Target, an SHSP (small heat shock protein) domain-containing protein from Pentapetalae: MKASKPQLRYPVSLLDSPVVDVGPPADWVKINVQRTKDCFEVYALVPGLLREEVRVQSDPVGRLVISGQPEQLDNPWGVSPFKKVVSLPSRIDPHQTSAVVTLHGQLFVRVPFEQAAIS

Starting binder, a nanobody (VHH) of 119 residues: QVQLVESGGGLVQAGGSLRLSCGASGTSLSLFYVGWYRQASGKQRELVASILPNGRAEYADSVKGRFTISRDNAKNTVYLQMNSLKPEDTAVYYCKAEYSNPYRDLDYWGQGTQVTVSS

A model of the two together, with the target as the first chain:
């Protein structure tokens, strides 16, 4: 086998999805959205937050709401409560959406597309 | 119901290798965030490696370069390849599978497998 660089089986594209703050701006929460073959992947920086301090909600029209409630409000890094609304460009499946805060304080959200109506 | 079963632990000399397996029954791990945690006697349980549903992996600094986490969705199994083992790697190793959204909040733990590294 000759050495070659890895290739994706399907395109992964960064999306310029609108993200708005509800309430005070939280510029330190950076959000990137990628589209894969069967889902959106949302990567958010949530430094210093445990999974139980972050809430992810969505609806079928593509609205994804990410909010955080730090336990320590007077922390020296300036992490404060926030709410971000991410507008995804197509319909999604909230029941199959999943979220986790990873080892390095990054929120990963897998947002599957809405299932086609097949019976 | 859902069960996670770790295997592959044991006694090994420093510098040796072990491969841990986390097999699941009762659910598919393909949508789960899966982590390997370890707990040395008298210490708190710590996350050492994790893998997202999309295959991206993260590692604690103490094991980076020596441990590799991987998943095989066809076998419904997550692995931890541990190389260049050190006595400080001695611990009970647990796998945890998690999947969370507003409708379902699923956390499953295995029972653990002992890894002992002799000097």
């Amino acid at each position: 086998m000759k050495a070659s660089k890895p290739q994706l089986r399907y395109p992964v594209s960064l999306l310029d999805s609108p993200v708005v703050d509800v309430g005070p701006p939280a510029d330190w929460v950076k959000i990137n959205v990628q589209r894969t073959k069967d889902c959106f992947e949302v990567y958010a920086l949530v430094p210093g937050l445990l999974r139980e301090e972050v809430r992810v909600q969505s609806d079928p029209v593509g609205r994804l709401v990410i909010s955080g409630q730090p336990e320590q409000l007077d922390n020296p890094w300036g992490v404060s409560p926030f709410k971000k609304v991410v507008s995804l460009p197509s319909r999604i499946d909230p029941h199959q959406t999943s979220a986790v805060v990873t080892l390095h304080g990054q929120l990963f959200v897998r947002v599957p597309f809405e299932q086609a109506a097949i019976s | 119901q859902v069960q996670l079963v770790e295997s592959g632990g044991g006694l090994v000399q420093a510098g040796g290798s072990l491969r841990l397996s986390c097999g699941a029954s009762g659910t598919s791990l393909s949508l789960f965030y899966v982590g390997w945690y370890r707990q040395a006697s008298g210490k708190q349980r710590e996350l050492v490696a994790s893998i997202l549903p999309n295959g991206r992996a993260e590692y604690a600094d103490s094991v980076k370069g020596r441990f590799t986490i991987s998943r095989d969705n066809a076998k419904n199994t997550v692995y931890l390849q541990m190389n260049s083992l050190k006595p400080e790697d001695t611990a009970v190793y647990y796998c945890k599978a998690e999947y969370s959204n507003p409708y379902r909040d699923l956390d499953y733990w295995g029972q653990g497998t002992q890894v002992t590294v002799s000097s």

The site is made largely of β-strands. It centres on target residues Ser98 to Thr102, flanked by helical Pro94 and His95 at one end and by the Leu103 and His104 loop at the other. In the starting complex, the binder's CDR1 meets target Val100, Thr102 and Arg110, and CDR2 covers target Phe108 while hydrogen-bonding to Glu41 and Tyr43. CDR3 runs along the target from Pro94 to Ala99 and also reaches Arg51, Val56 and Gln57.

Both chains are numbered sequentially, without an antibody numbering scheme. All complexes described here are computed models, and the binding outcomes drawn from them are predictions rather than measurements. Each variant is made from, and compared with, the working design, meaning the best one up to that point.

L31G/Y33L, a pair of changes in CDR1, ranks better than the starting binder. Binder Leu31 lay against target Arg110, whereas Gly31 makes a backbone hydrogen bond to target Ser98. Binder Leu33 keeps the former tyrosine's contact with target Val100, a natural partner for an aliphatic side chain, but not the one with Thr102. Binder Glu58 also loses its hold on target Thr102 and Leu103. The new backbone bond may help offset these losses, although neither change can be credited alone. Both are carried forward.

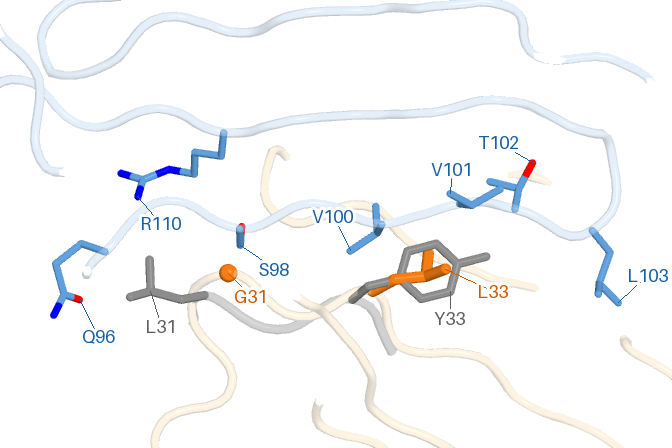
L31G/Y33L near target Ser98, Val100, Thr102 and Arg110, with old side chains in gray, new ones in orange and target residues in blue. Here and below, any dashes link polar atoms that lie close in one sampled model; some don't hold up in repeat predictions, and the text doesn't count them.

With P102I, in CDR3, the modelled interface deteriorates sharply. Binder Pro102 rests against target Gln57 in the working design, but the variant cannot be placed reliably on the target. Isoleucine removes the proline's backbone constraint and adds a bulky, β-branched side chain, which may not fit beside this target strand.

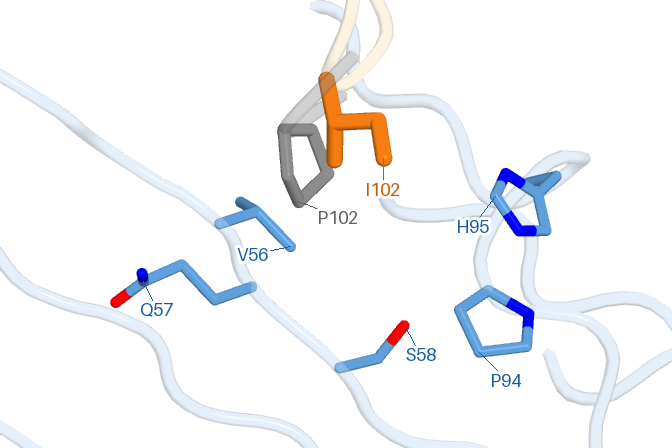
P102I beside target Val56, Gln57 and Ser58.

The L33I/L52V variant is much less likely to bind, by the model. Binder Leu33 in CDR1 and Leu52 in CDR2 ordinarily make hydrophobic contact with target Val100 and Phe108, respectively, and no dependable complex emerges once they are replaced. Both new residues are nonpolar but branch closer to the backbone, suggesting a problem of shape or reach at one or both positions.

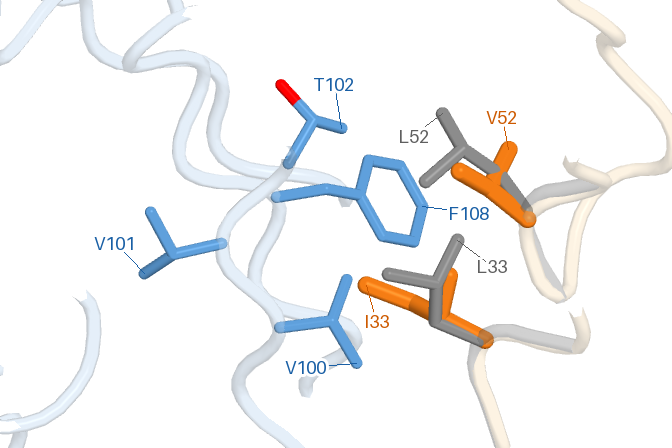
L33I/L52V laid onto the earlier design's pose, with target Val100, Thr102 and Phe108.

Predicted affinity decreases steeply with N54T/Y103Q. In the working design, CDR2 Asn54 hydrogen-bonds to target Glu41 and Tyr43 and touches Phe108, while CDR3 Tyr103 lies against target Pro94 and His95. The variant has no well-defined binding mode. Threonine lacks the asparagine's amide and glutamine lacks the tyrosine's ring, so either loss could be responsible.

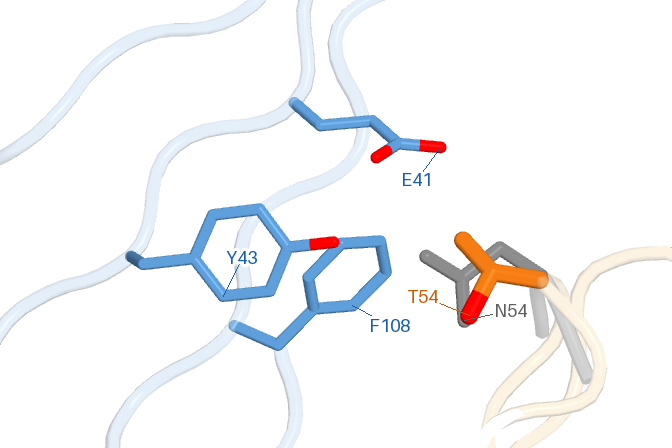
N54T with target Glu41, Tyr43 and Phe108.

S100I, in CDR3, ranks far worse. Binder residue 100 keeps its main-chain hydrogen bond with target Ala99, and the isoleucine adds contacts with target Arg51 and Ala99. Binder Pro102 also gains contact with target Thr97. However, binder Asn101 loses its bond to the target His95 backbone, and binder Asn54 parts from target Glu41. The larger side chain may shift the binder enough to trade well-aligned polar bonds for less useful packing.

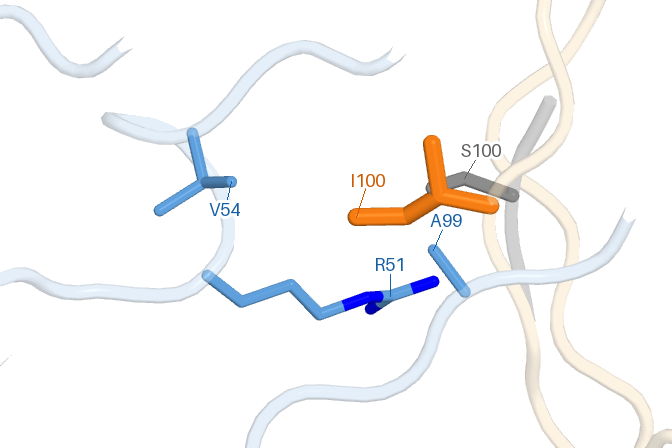
S100I among target Arg51, Val54 and Ala99.

Y103T/D107Q, also in CDR3, is predicted to diminish binding greatly. It removes both the binder ring that covers target Pro94 and His95 and the charge through which binder Asp107 forms a salt bridge with target Arg51. The variant's placement is uncertain. Tyr103 is again replaced in a poorly ranked variant, which hints at its importance without isolating it.

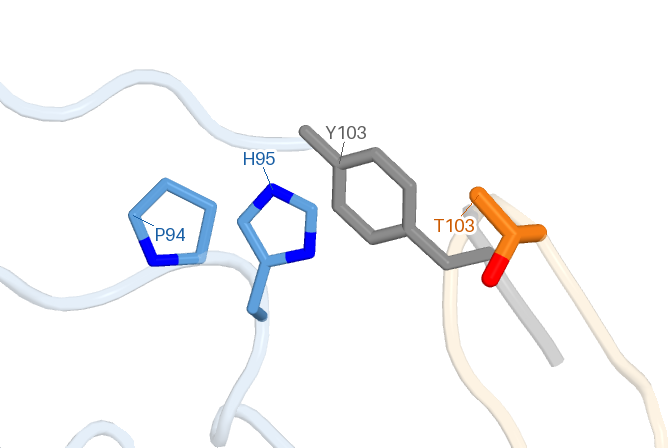
Y103T superimposed on the earlier design's pose, next to target Pro94 and His95.

With S30R, in CDR1, predicted affinity increases. Binder Ser30 has no consistent partner, whereas the much longer arginine reaches target Asp38 and forms a salt bridge. It also comes near target Arg110, a like charge, but any repulsion is apparently outweighed. In CDR3, binder Arg104 gains a hydrogen bond to the target His95 backbone, so the benefit need not be wholly local. Arg30 joins the working design.

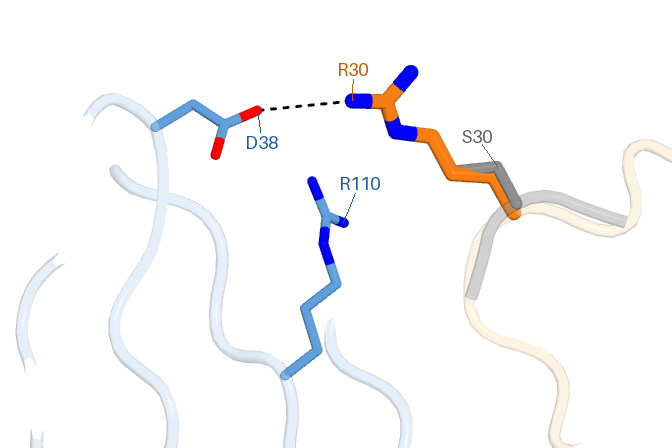
S30R with target Asp38 and Arg110.

L33I on its own ranks far worse than the working design. Binder Leu33 sits against target Val100, and with its isomer the model finds no convincing arrangement of the chains. This change is therefore damaging even without L52V. Because size and hydrophobicity hardly differ, the likely cause is that β-branching fits poorly here.

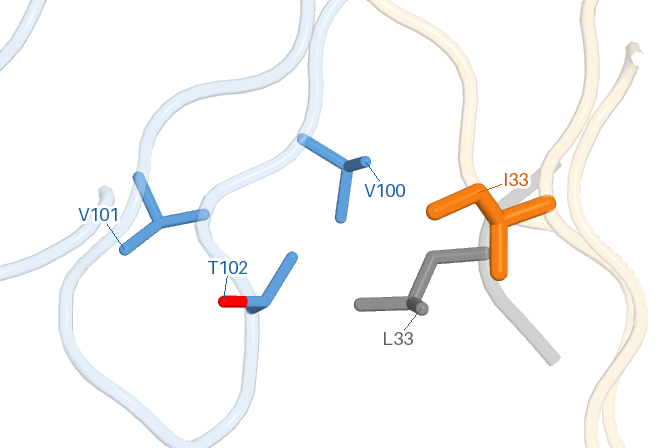
L33I facing target Val100, Val101 and Thr102.

R30Y makes the nanobody much less likely to bind, by the model. Tyrosine cannot reproduce the salt bridge from binder Arg30 to target Asp38, and the complex becomes poorly defined even though the like-charge pairing with target Arg110 is removed. A flexible, charged side chain appears to suit this polar patch better than an aromatic ring.

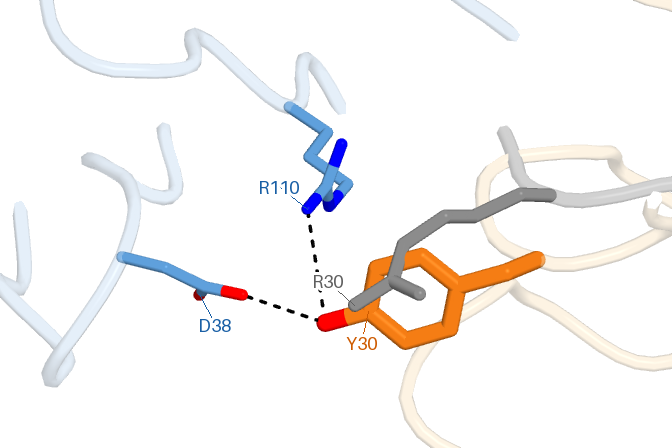
R30Y near target Asp38 and Arg110.

The modelled interface improves with P102S. In place of the proline's contact with target Gln57, binder Ser102 hydrogen-bonds to the backbone of target Ser58. Binder Asn54 loses its bond to target Glu41, which thus seems dispensable. Read alongside P102I, the result suggests that this position needs compactness more than proline's rigidity, and that it rewards a polar group able to engage the strand backbone. Ser102 is kept.

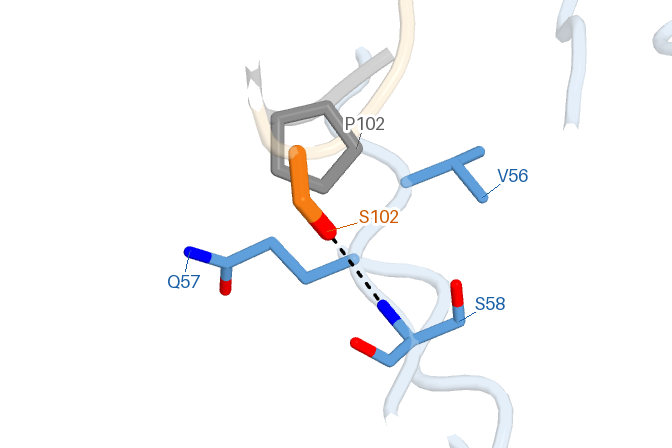
P102S alongside target Val56, Gln57 and Ser58.

P53F, in CDR2, is predicted to diminish binding substantially. Binder Pro53 touches target Phe108, and phenylalanine extends that contact to target Glu41, Val109 and Arg110. Binder Arg30 also settles against target Arg110, but binder Asn54 comes away from Phe108. The proline may hold CDR2 in a shape that fits around target Phe108, and a wider footprint apparently does not compensate for its loss.

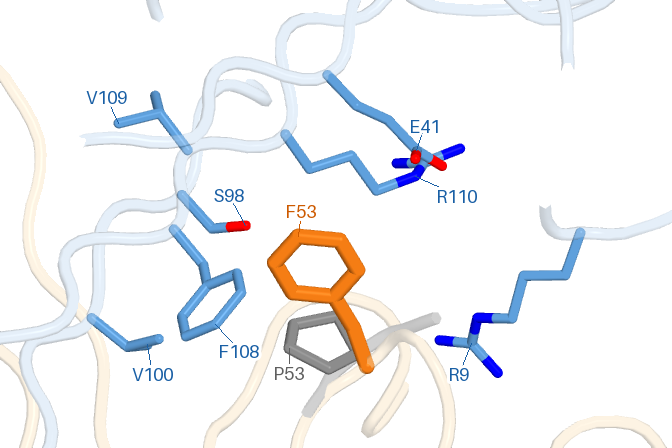
P53F with target Glu41, Phe108, Val109 and Arg110.

The P53R/D107P variant ranks far worse. It replaces the binder's proline against target Phe108 and its Asp107 salt bridge to target Arg51, and yields no trustworthy pose. An arginine at binder position 53 could be repelled by target Arg110, while a proline at 107 could distort CDR3. The two effects cannot be separated.

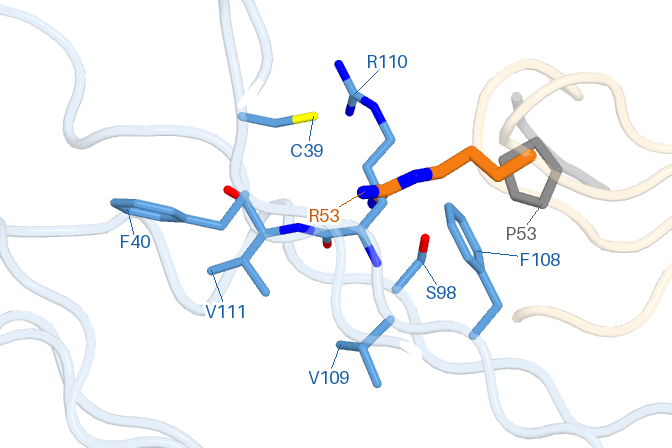
P53R overlaid on the earlier design's pose, near target Phe108, Val109 and Arg110.

With L52Y/Y103H, predicted affinity decreases markedly. Binder Leu52 contacts target Phe108 and binder Tyr103 contacts target Pro94 and His95 beforehand, but the variant's orientation is unresolved. Tyrosine may crowd the first site, or the smaller, more polar histidine may cover the second less well.

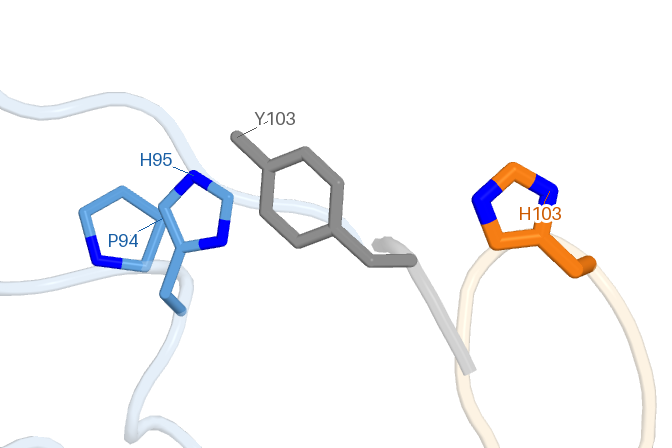
Y103H placed on the earlier design's pose, beside target Pro94 and His95.

P53S/S100D causes the modelled interface to deteriorate severely. The changes affect the binder's contact with target Phe108 and the residue that pairs with the target Ala99 backbone, and no reliable structure results. Serine may loosen CDR2, and aspartate may be costly to bury beside a strand despite the nearby target Arg51. Both positions also fared badly when changed singly to other residues.

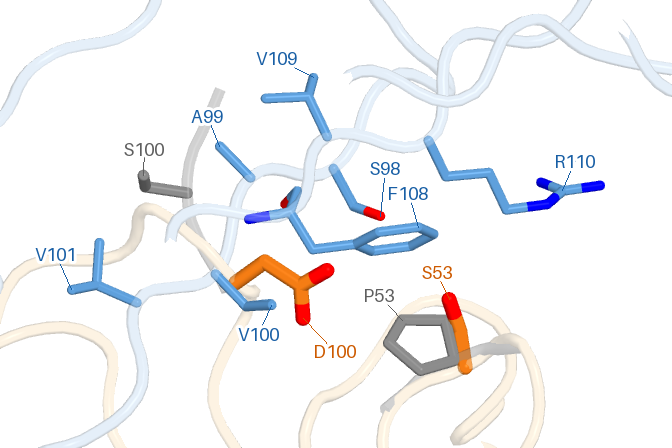
P53S/S100D laid onto the earlier design's pose, with target Ser98, Ala99, Val100 and Phe108.

E58D, in CDR2, leaves predicted affinity essentially unchanged. Binder Asp58 hydrogen-bonds to target His104 just as the glutamate does, suggesting that this loop contact tolerates a shorter acidic side chain. The working design retains Glu58.

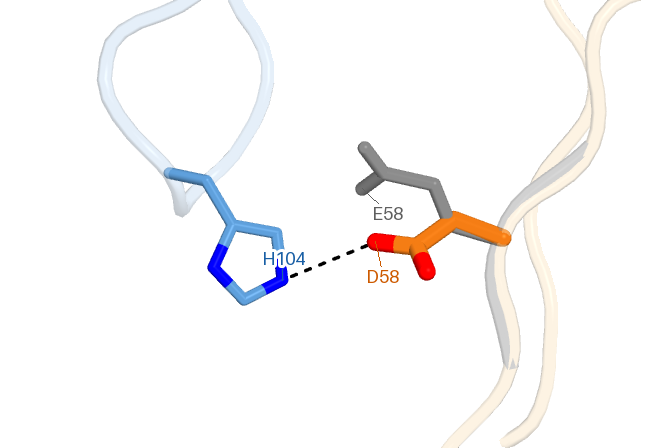
E58D and target His104, with the old binder laid onto the new pose.

L33Y, which restores the starting residue, ranks far worse. Without the contact between binder Leu33 and target Val100, the model no longer settles on a binding mode. Tyrosine was accommodated in the starting complex, so its cost probably depends on context: the intervening changes may seat the binder in a way that leaves too little room for the ring.

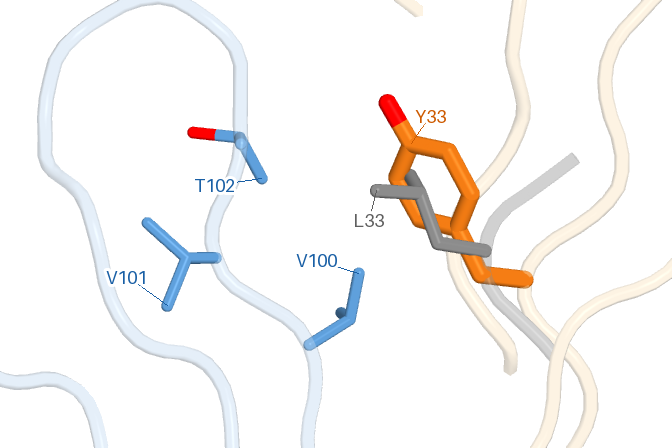
L33Y opposite target Val100, Val101 and Thr102.

Y99F, in CDR3, is predicted to diminish binding by a large margin. Binder Phe99 keeps the tyrosine's contact with target Ser98 and adds one with Gln96. Binder Leu52, Asn54 and Glu58 gain contacts with target Thr102, Glu41 and Leu103, respectively. Meanwhile, binder Ser102 loses its bond to target Ser58, binder Glu98 no longer lies against target Arg51, and the like charge of binder Lys96 is no longer near that arginine. Removing the hydroxyl may reposition CDR3, but these mixed shifts do not clearly explain so large a drop.

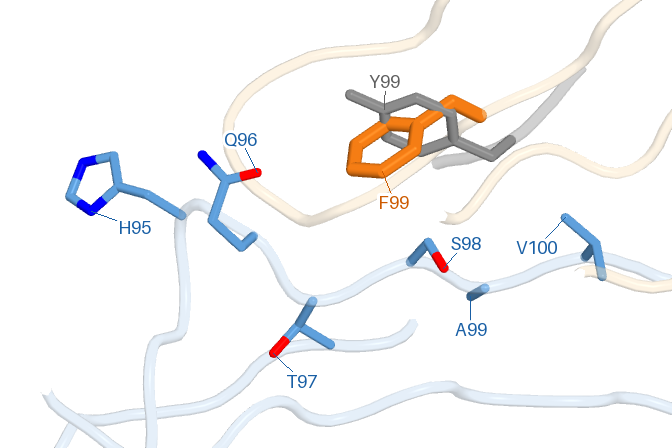
Y99F along the target segment from His95 to Val100.

G31H/D105E ranks about the same as the working design. Binder His31 preserves the backbone bond to target Ser98, so that bond does not require glycine, and it adds packing and a hydrogen bond with target Gln96. Binder Asn54 and Asn101 also gain contacts with target Glu41 and Thr97, respectively. In CDR3, Glu105 fails to keep the aspartate's salt bridge to target Arg51, and binder Leu106 loses its backbone bond to the same residue. Gains and losses may cancel, and neither change is carried forward.

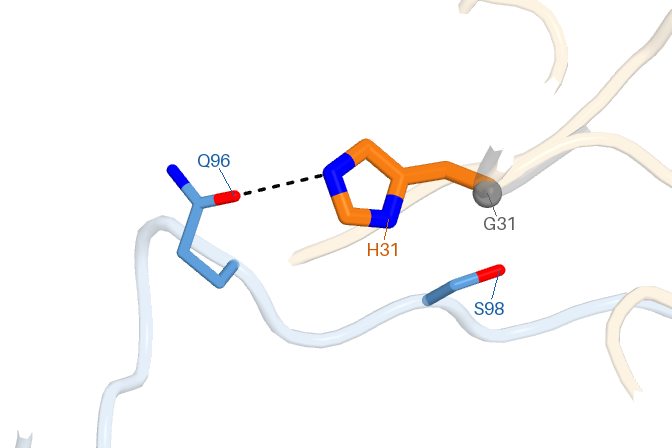
G31H with target Gln96 and Ser98.

The best design overall carries S30R/L31G/Y33L/P102S. It ranks far better than the starting binder, and its interface is predicted with confidence.

Final binder: QVQLVESGGGLVQAGGSLRLSCGASGTSLRGFLVGWYRQASGKQRELVASILPNGRAEYADSVKGRFTISRDNAKNTVYLQMNSLKPEDTAVYYCKAEYSNSYRDLDYWGQGTQVTVSS

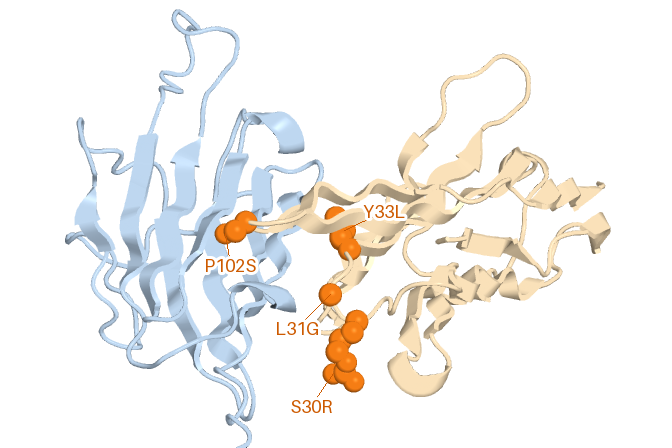
The whole final complex, with the target in pale blue, the binder in pale orange and side chains that differ from the start as orange spheres.

The predictions favor a binder that hydrogen-bonds to this target's backbone, chiefly through CDR3. Binder Ser100 pairs with target Ala99, Asn101 with target His95 and Thr97, Ser102 with target Ser58, and Arg104 with target His95. Small polar side chains do best at binder positions 100 and 102. The same loop surrounds target Arg51 with acidic Glu98, Asp105 and Asp107, and sets Tyr99 against target Ser98 and Tyr103 against target Pro94 and His95. The evidence for keeping binder Tyr103 and Asp107 comes only from paired changes.

Over target Val100 and Phe108, the favored binder residues are leucine at 33 and proline at 53, together with Leu52 and Asn54, which are likewise untested singly. Arginine is preferred at binder position 30, although its salt bridge to target Asp38 does not persist in the final model. Binder position 31 supplies a backbone bond to target Ser98, and position 58 accepts either acid.

The predictions argue against isoleucine at binder positions 33, 100 and 102, aromatic rings at 30, 33 and 53, and removal of the Tyr99 hydroxyl. On this surface, added hydrophobic contact repeatedly fails to raise predicted affinity, and even a conservative change can be costly.